# Side-chain replacements in a minibinder for a bacterial methyltransferase domain protein

The target is a bacterial methyltransferase domain protein.

Target sequence: MALPGVDVVHDLNVIPYPFPDGAFDEIHARHVIEHVASVPAFLAELHRIAAPGARLYIETPHYSSLGSWNDPTHRWHLSAYSFDYFAVGHPAAHYAGGGFRLLRIEITFLRLWRWLGVAWLVNAVNRHPRWRIFRKTWEEYLSFIIRARDIHATLEVVKPEPEAASGLQTTQQSV

Starting binder: MSEQRLYRFGGFPVLAAIFDYIDKKKKKHHPLVRRRVLSIYPADDFDGMMAEVERVAKRLAAQ

Co-folded model of the target and the binder:
């Protein structure tokens, strides 16, 4: 029993995708996003077809990696911070439909850097926000010498929900 | 049409068959597992498709 419209071949640059709103609880997109014509359009369509609270697992080469540049069809060379532009409430969000919550951004490394503890330090911000300086410093000053491999992004789909702000509004209104 | 890269949603000749087979052999753990999972991968990469199907299947089986 296959879901309707599943198991299709489709050009990801043709919008809309052939699925109804809210069809999926998980979406896996590994080594896809760097090829699309528009990252905002791609993420907006994934947001549409995802159920509220759905998880998106996205993997793409980090811009510092050789793999980001080897394939001449790569259009985008993303950083650890590229997904911030799609996060709900992020000051840099200038897209309509920035409707995601960033659950985790992990930067992976080849074995040499992993064994030397670089991955542990660069990803320390995932354990506590106070350690963001290690990722930021690495991204700004060191990434082309100590090169990453992939970005593994875990996003949660946030859709407008009246129940979050329905009753008494003692907290903030959602944006 | 300058560049057109086709993608397969779901991997579904194989993935759907695996889920249906497991569901029938494992006696209906799936009625409440309405986990509607989409995998997107290049249509011309069979090895990548099979790797993605396996990763998703392992994740679902672990729940």
């Amino acid at each position: 029993m296959a879901l309707p419209g599943v198991d299709v071949v489709h050009d990801l640059n043709v919008i809309p995708y052939p699925f109804p709103d809210g069809a999926f609880d998980e979406i896996h997109a590994r080594h896809v996003i760097e090829h699309v014509a528009s990252v905002p359009a791609f993420l907006a369509e994934l947001h549409r077809i995802a159920a509220p609270g759905a998880r998106l697992y996205i993997e793409t080469p980090h811009y510092s990696s050789l793999g980001s540049w080897n394939d001449p069809t790569h259009r985008w060379h993303l950083s650890a911070y590229s997904f911030d532009y799609f996060a709900v409430g992020h000051p840099a969000a200038h897209y309509a439909g920035g409707g995601f919550r960033l659950l985790r951004i992990e930067i992976t490394f080849l074995r040499l850097w992993r064994w030397l503890g670089v991955a542990w330090l660069v990803n320390a911000v995932n354990r506590h926000p106070r350690w963001r300086i290690f990722r930021k410093t690495w991204e700004e000053y060191l990434s082309f010498i100590i090169r990453a491999r992939d970005i593994h992004a875990t996003l949660e789909v946030v859709k407008p929900e009246p129940e979050a702000a329905s009753g008494l509004q003692t907290t903030q209104q959602s944006v | 049409m300058s560049e057109q890269r086709l993608y397969r949603f779901g991997g579904f000749p194989v993935l759907a068959a695996i889920f249906d087979y497991i569901d029938k052999k494992k006696k209906k753990h799936h009625p409440l597992v309405r986990r509607r999972v989409l995998s997107i991968y290049p249509a011309d990469d069979f090895d990548g498709m099979m790797a993605e199907v396996e990763r998703v299947a392992k994740r679902l089986a672990a729940q």

Every structure and binding outcome here comes from computation, with none measured by experiment.

## Trial 1: L to Y at position 38

Replacing L with Y at position 38, in the binder's third strand, was predicted to diminish binding. Tyrosine is bulkier and more polar than leucine, but neither version could be placed reliably on the target, so no contact explained the drop. The starting design remained the reference, the best so far.

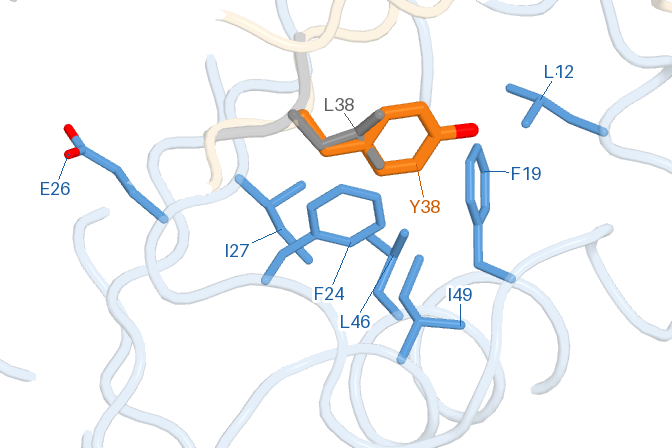
L to Y at position 38 near target L12, F19, F24 and I27, with the old side chain gray, the new one orange and target residues blue. Each close-up shows one of several predicted models, with close polar atoms joined by dashes; the text counts only contacts that most of the models share.

## Trial 2: Q to S at position 4

Q to S at position 4, in the first strand, left predicted binding about the same. The binder's placement was uncertain with either polar side chain, and the reference stood.

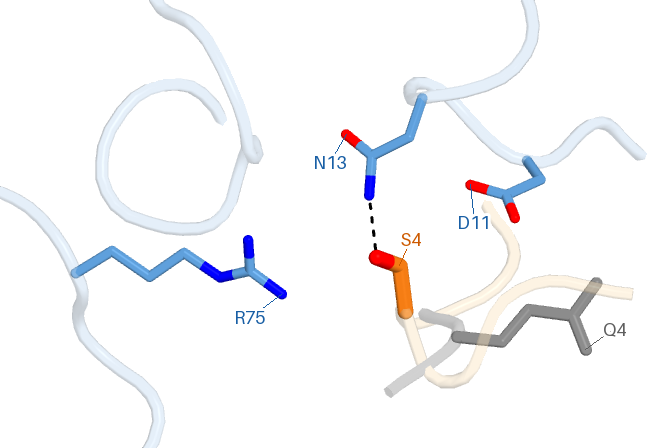
Q to S at position 4, with target D11, N13 and R75.

## Trial 3: L to D at position 38

Binding was predicted to diminish with L to D at position 38. This put a short, negatively charged side chain in place of a hydrophobic one in the third strand. Neither design had a dependable binding geometry to reveal why that mattered, and leucine stayed.

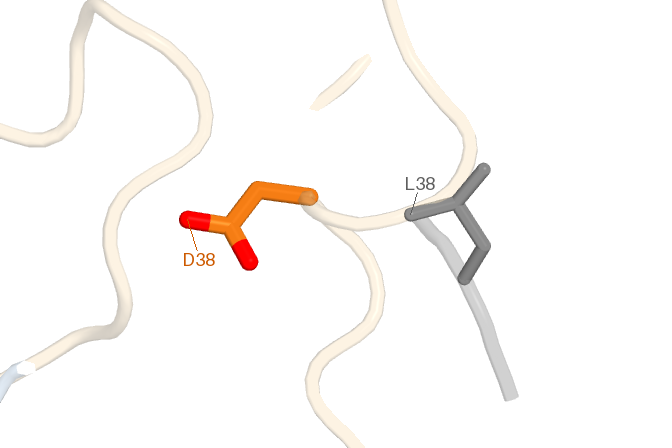
L to D at position 38, with the old binder overlaid on the new pose and no target residue near enough to draw.

## Trial 4: L to E at position 38

L to E at position 38 was predicted to diminish binding, and was discarded. Glutamate carries aspartate's charge on a longer arm. Together with the tyrosine result, this suggested a preference for a nonpolar side chain here, although the binder's placement remained unresolved.

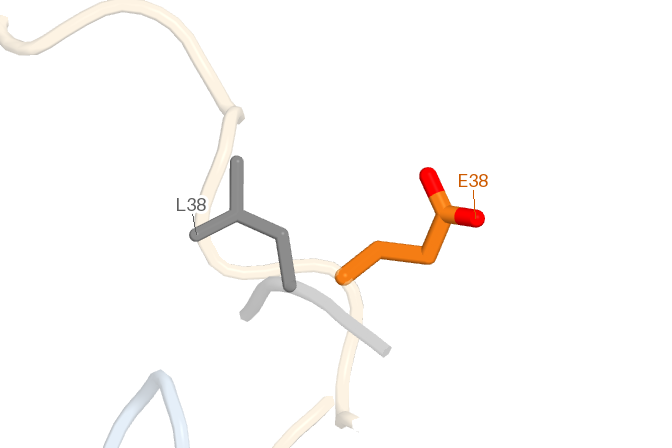
L to E at position 38, with the old binder overlaid on the new pose and no target residue within drawing range.

## Trial 5: G to V at position 11

Predicted binding hardly moved with G to V at position 11, in a loop. Valine restricts the backbone far more than glycine does, but neither version settled convincingly on the target. The reference was unchanged.

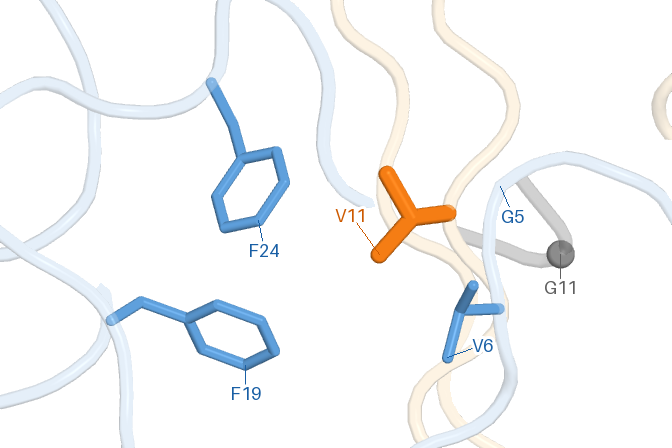
G to V at position 11, with the old binder overlaid on the new pose, beside target G5, V6, F19 and F24.

## Trial 6: I to E at position 22

I to E at position 22, in the second strand, was predicted to boost binding. The binder now took a defined position on the target, yet E22 itself made no consistent contact, so the contacts did not explain the gain. Possibly, removing a hydrophobic side chain discouraged competing orientations. This design became the reference.

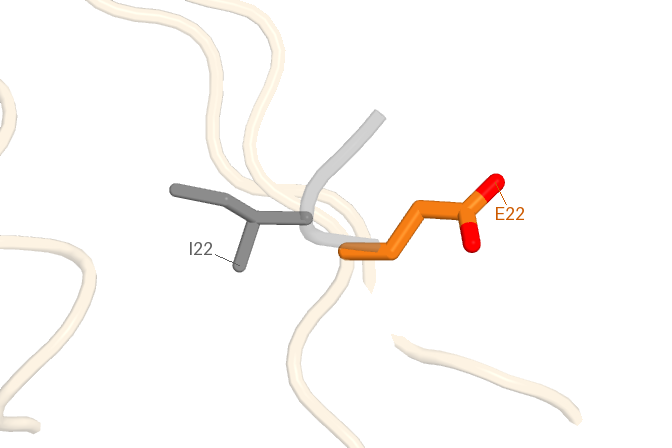
I to E at position 22, with the old binder overlaid on the new pose and no target residue close enough to show.

## Trial 7: L to F at position 6

Changing L to F at position 6, in the first strand, was predicted to diminish binding. Binder L6 had rested against target V8 and formed a backbone-to-backbone hydrogen bond with target V9. With phenylalanine, the binder's placement became uncertain, perhaps because the larger, rigid ring disturbed that pairing. Leucine was kept.

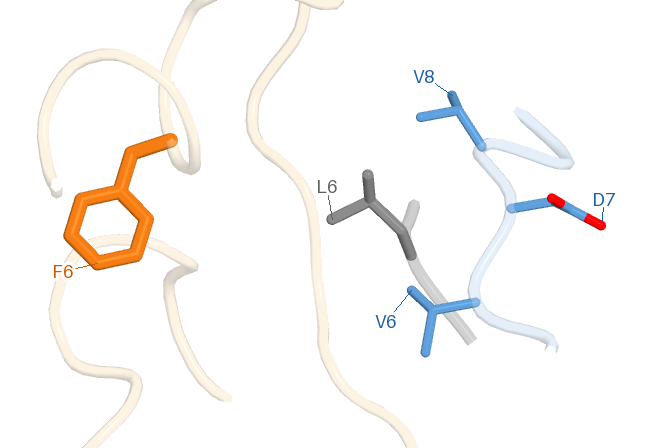
L to F at position 6, with the variant overlaid on the earlier pose, beside target V6, D7 and V8.

## Trial 8: R to Y at position 8

R to Y at position 8, also in the first strand, was expected to diminish binding. Binder R8 had lain against target D11 and formed a salt bridge with it, while its backbone hydrogen-bonded to the backbone of target H10 and L12. The variant had no trustworthy placement. Uncharged tyrosine cannot form that salt bridge, a plausible cause, and arginine stayed.

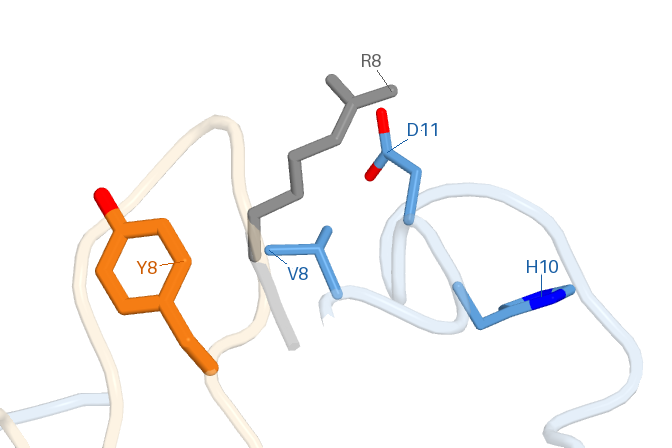
R to Y at position 8, with the variant overlaid on the earlier pose, beside target V8, H10 and D11.

## Trial 9: I to V at position 18

Predicted binding diminished with I to V at position 18, in the second strand. Binder I18 had nestled against target F24, whereas the variant could not be positioned with confidence. Valine is one carbon smaller and may have fallen short of the aromatic ring. The reference held.

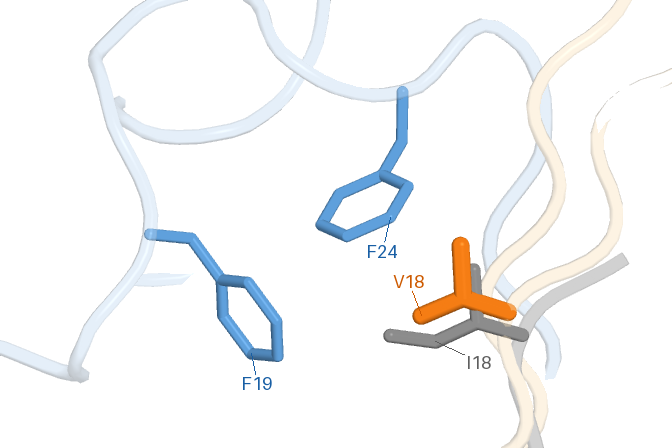
I to V at position 18, with target F19 and F24.

## Trial 10: R to N at position 34

The replacement of R with N at position 34, in the third strand, was predicted to diminish binding. Binder R34 had only grazed target D25, yet the variant lost its defined placement. So light a contact explained little, though a positive charge near the aspartate might have helped. Arginine was retained.

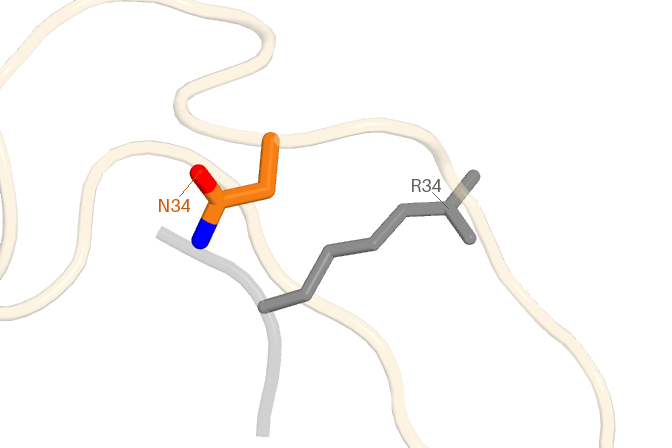
R to N at position 34, with the variant overlaid on the earlier pose and no target residue near enough to draw.

## Trial 11: F to L at position 12

With F to L at position 12, in the second strand, binding was predicted to diminish. Binder F12 had leaned on target H35, and the leucine version found no reliable position. Both side chains are hydrophobic, so the broad, flat ring may have been what suited the histidine. Phenylalanine stayed.

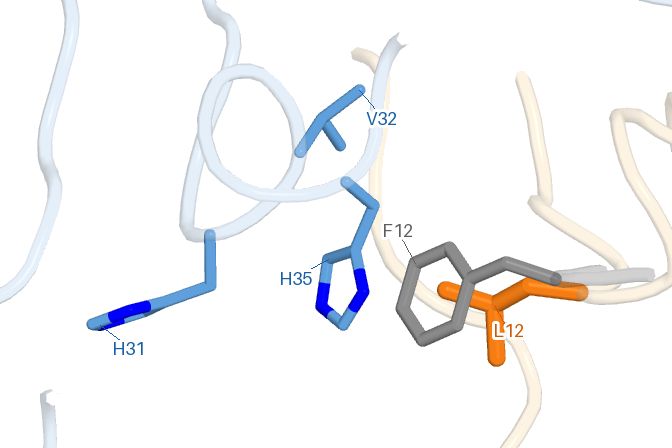
F to L at position 12, with target H31, V32 and H35.

## Trial 12: Q to M at position 4

Q to M at position 4 was predicted to boost binding. In the first strand, binder Q4 had brushed target L3 and G5, and M4 brushed target V6 instead. Binder R8 also gained a contact with target V9. Methionine may suit these nonpolar neighbours better than glutamine or serine, though its own contact was faint. The replacement joined E22 in the new reference.

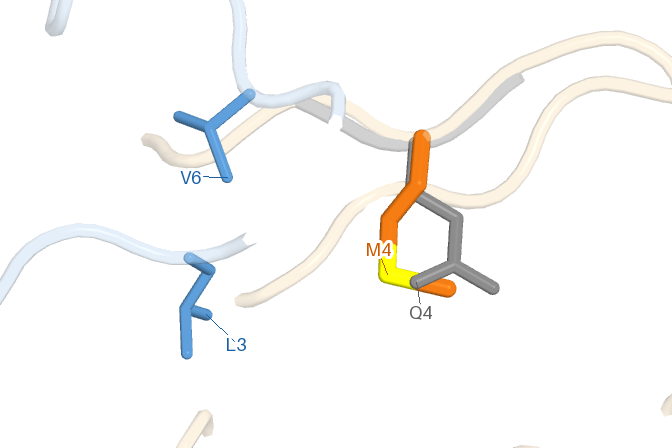
Q to M at position 4, with target L3 and V6.

## Trial 13: S to Y at position 39

A large boost in predicted binding followed S to Y at position 39, in the third strand. Binder S39 had scarcely reached target H28, while Y39 sat against it. Binder I40 gained contact with target A29, and binder V56 lost contact with target H28. The tyrosine ring probably gave the histidine a surface that serine was too small to offer. This became the reference.

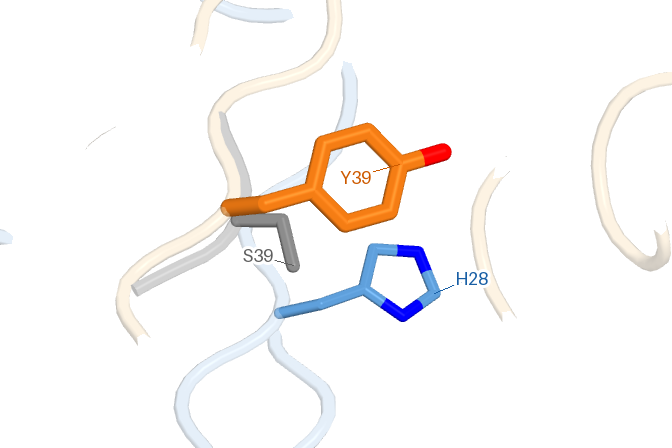
S to Y at position 39, with target H28.

## Trial 14: E to Q at position 52

E to Q at position 52, in the binder's helix, made no real difference to predicted binding. Both side chains lay against target H28, and glutamine added a hydrogen bond to it. Their similar shapes may have mattered more than the charge or the extra bond. The reference kept E52.

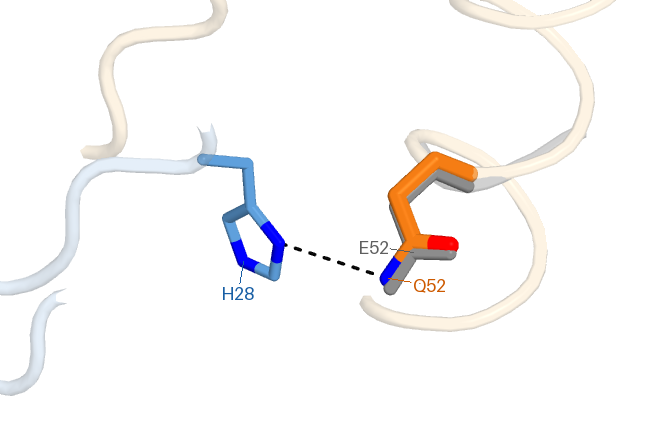
E to Q at position 52, with target H28.

## Trial 15: R to K at position 35

Exchanging R for K at position 35, in the third strand, left predicted binding essentially level. Each rested against target D25, suggesting that either long, positive side chain could serve beside this acidic residue. Arginine remained in the reference.

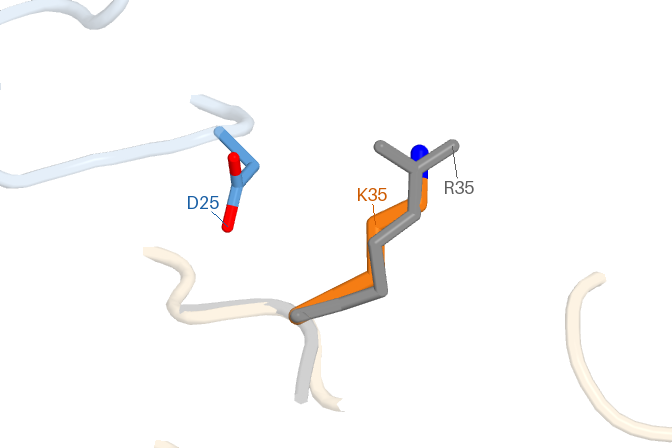
R to K at position 35, with target D25.

## Trial 16: R to Y at position 59

Predicted binding was about the same after R to Y at position 59, in the helix. Binder R59 had formed a salt bridge with target E26, whereas Y59 made no lasting contact. Binder E52 gained a hydrogen bond to target H28. That may have compensated, or the salt bridge may have contributed little. The reference stood.

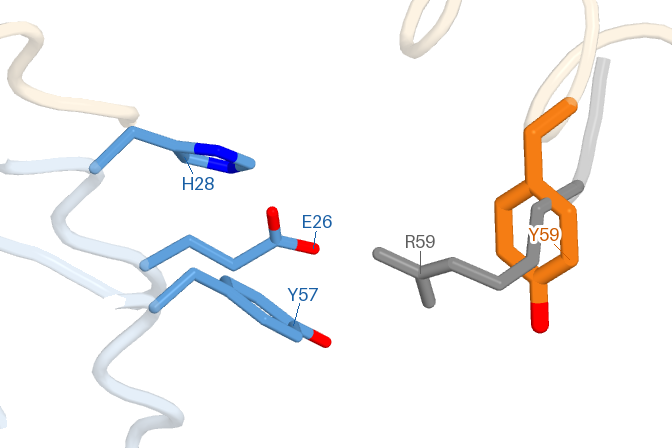
R to Y at position 59, with target E26, H28 and Y57.

## Trial 17: Y to I at position 39

Y to I at position 39 was predicted to diminish binding. Isoleucine still met target H28 from the third strand, but other contacts shifted. Binder F12, L38 and I40 lost their contacts with target V32, F19 and A29, respectively. Binder F9 gained target V32 and binder E52 formed a salt bridge with target R30, while binder R55 came close to that same positive charge. The flat ring probably seated the binder better than a branched side chain could, and tyrosine was kept.

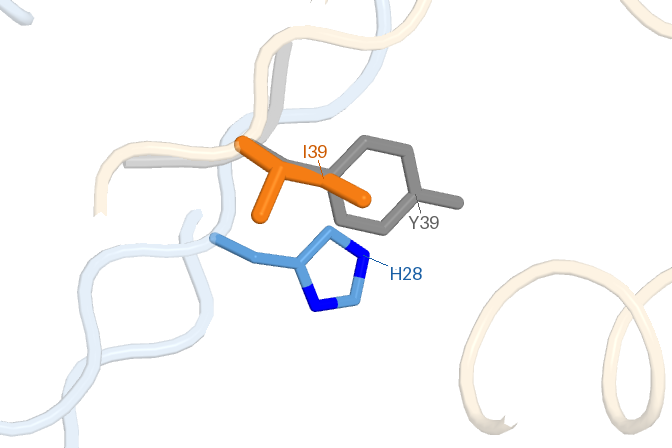
Y to I at position 39, with target H28.

## The resulting design

The best design carried I to E at position 22, Q to M at position 4 and S to Y at position 39. Together they were predicted to boost binding greatly over the start, and the interface was modelled with confidence.

Final binder: MSEMRLYRFGGFPVLAAIFDYEDKKKKKHHPLVRRRVLYIYPADDFDGMMAEVERVAKRLAAQ

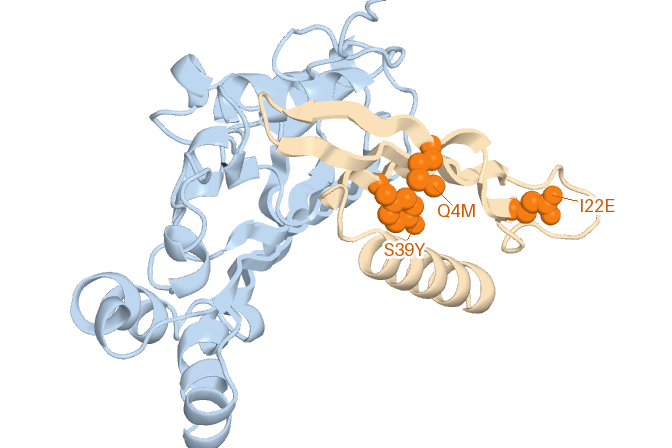
The whole final complex, with the target pale blue, the binder pale orange and side chains that differ from the start as orange spheres.

## What this target wants from a binder

The predictions favored an interface held by backbone pairing. Binder R8 hydrogen-bonded to the backbone of target H10 and L12, while binder R36, L38 and I40 paired with the target stretch from D25 to R30.

Hydrophobic side chains filled in around those bonds. Binder I18 and L38 both met target F19 and F24, and L38 also reached target I27, which may explain why acidic residues and tyrosine fared poorly at position 38. Binder Y7 and F9 covered target L12 and its surroundings, though neither was varied. The predictions preferred leucine to phenylalanine at binder position 6, and isoleucine to valine at 18.

Beside the target's histidines, they favored aromatic rings: binder Y39 against H28, and binder F12 against H35. Aliphatic replacements diminished predicted binding at both sites.

Charge mattered unevenly. The predictions favored keeping binder R8 opposite target D11, and binder R34, but tolerated lysine at 35, glutamine at 52 and tyrosine at 59. They also preferred methionine at 4 and glutamate at 22, for less clear reasons. Above all, they argued against losing the rings at binder positions 12 and 39, the charge at 8, or the hydrophobic fit at 6, 18 and 38.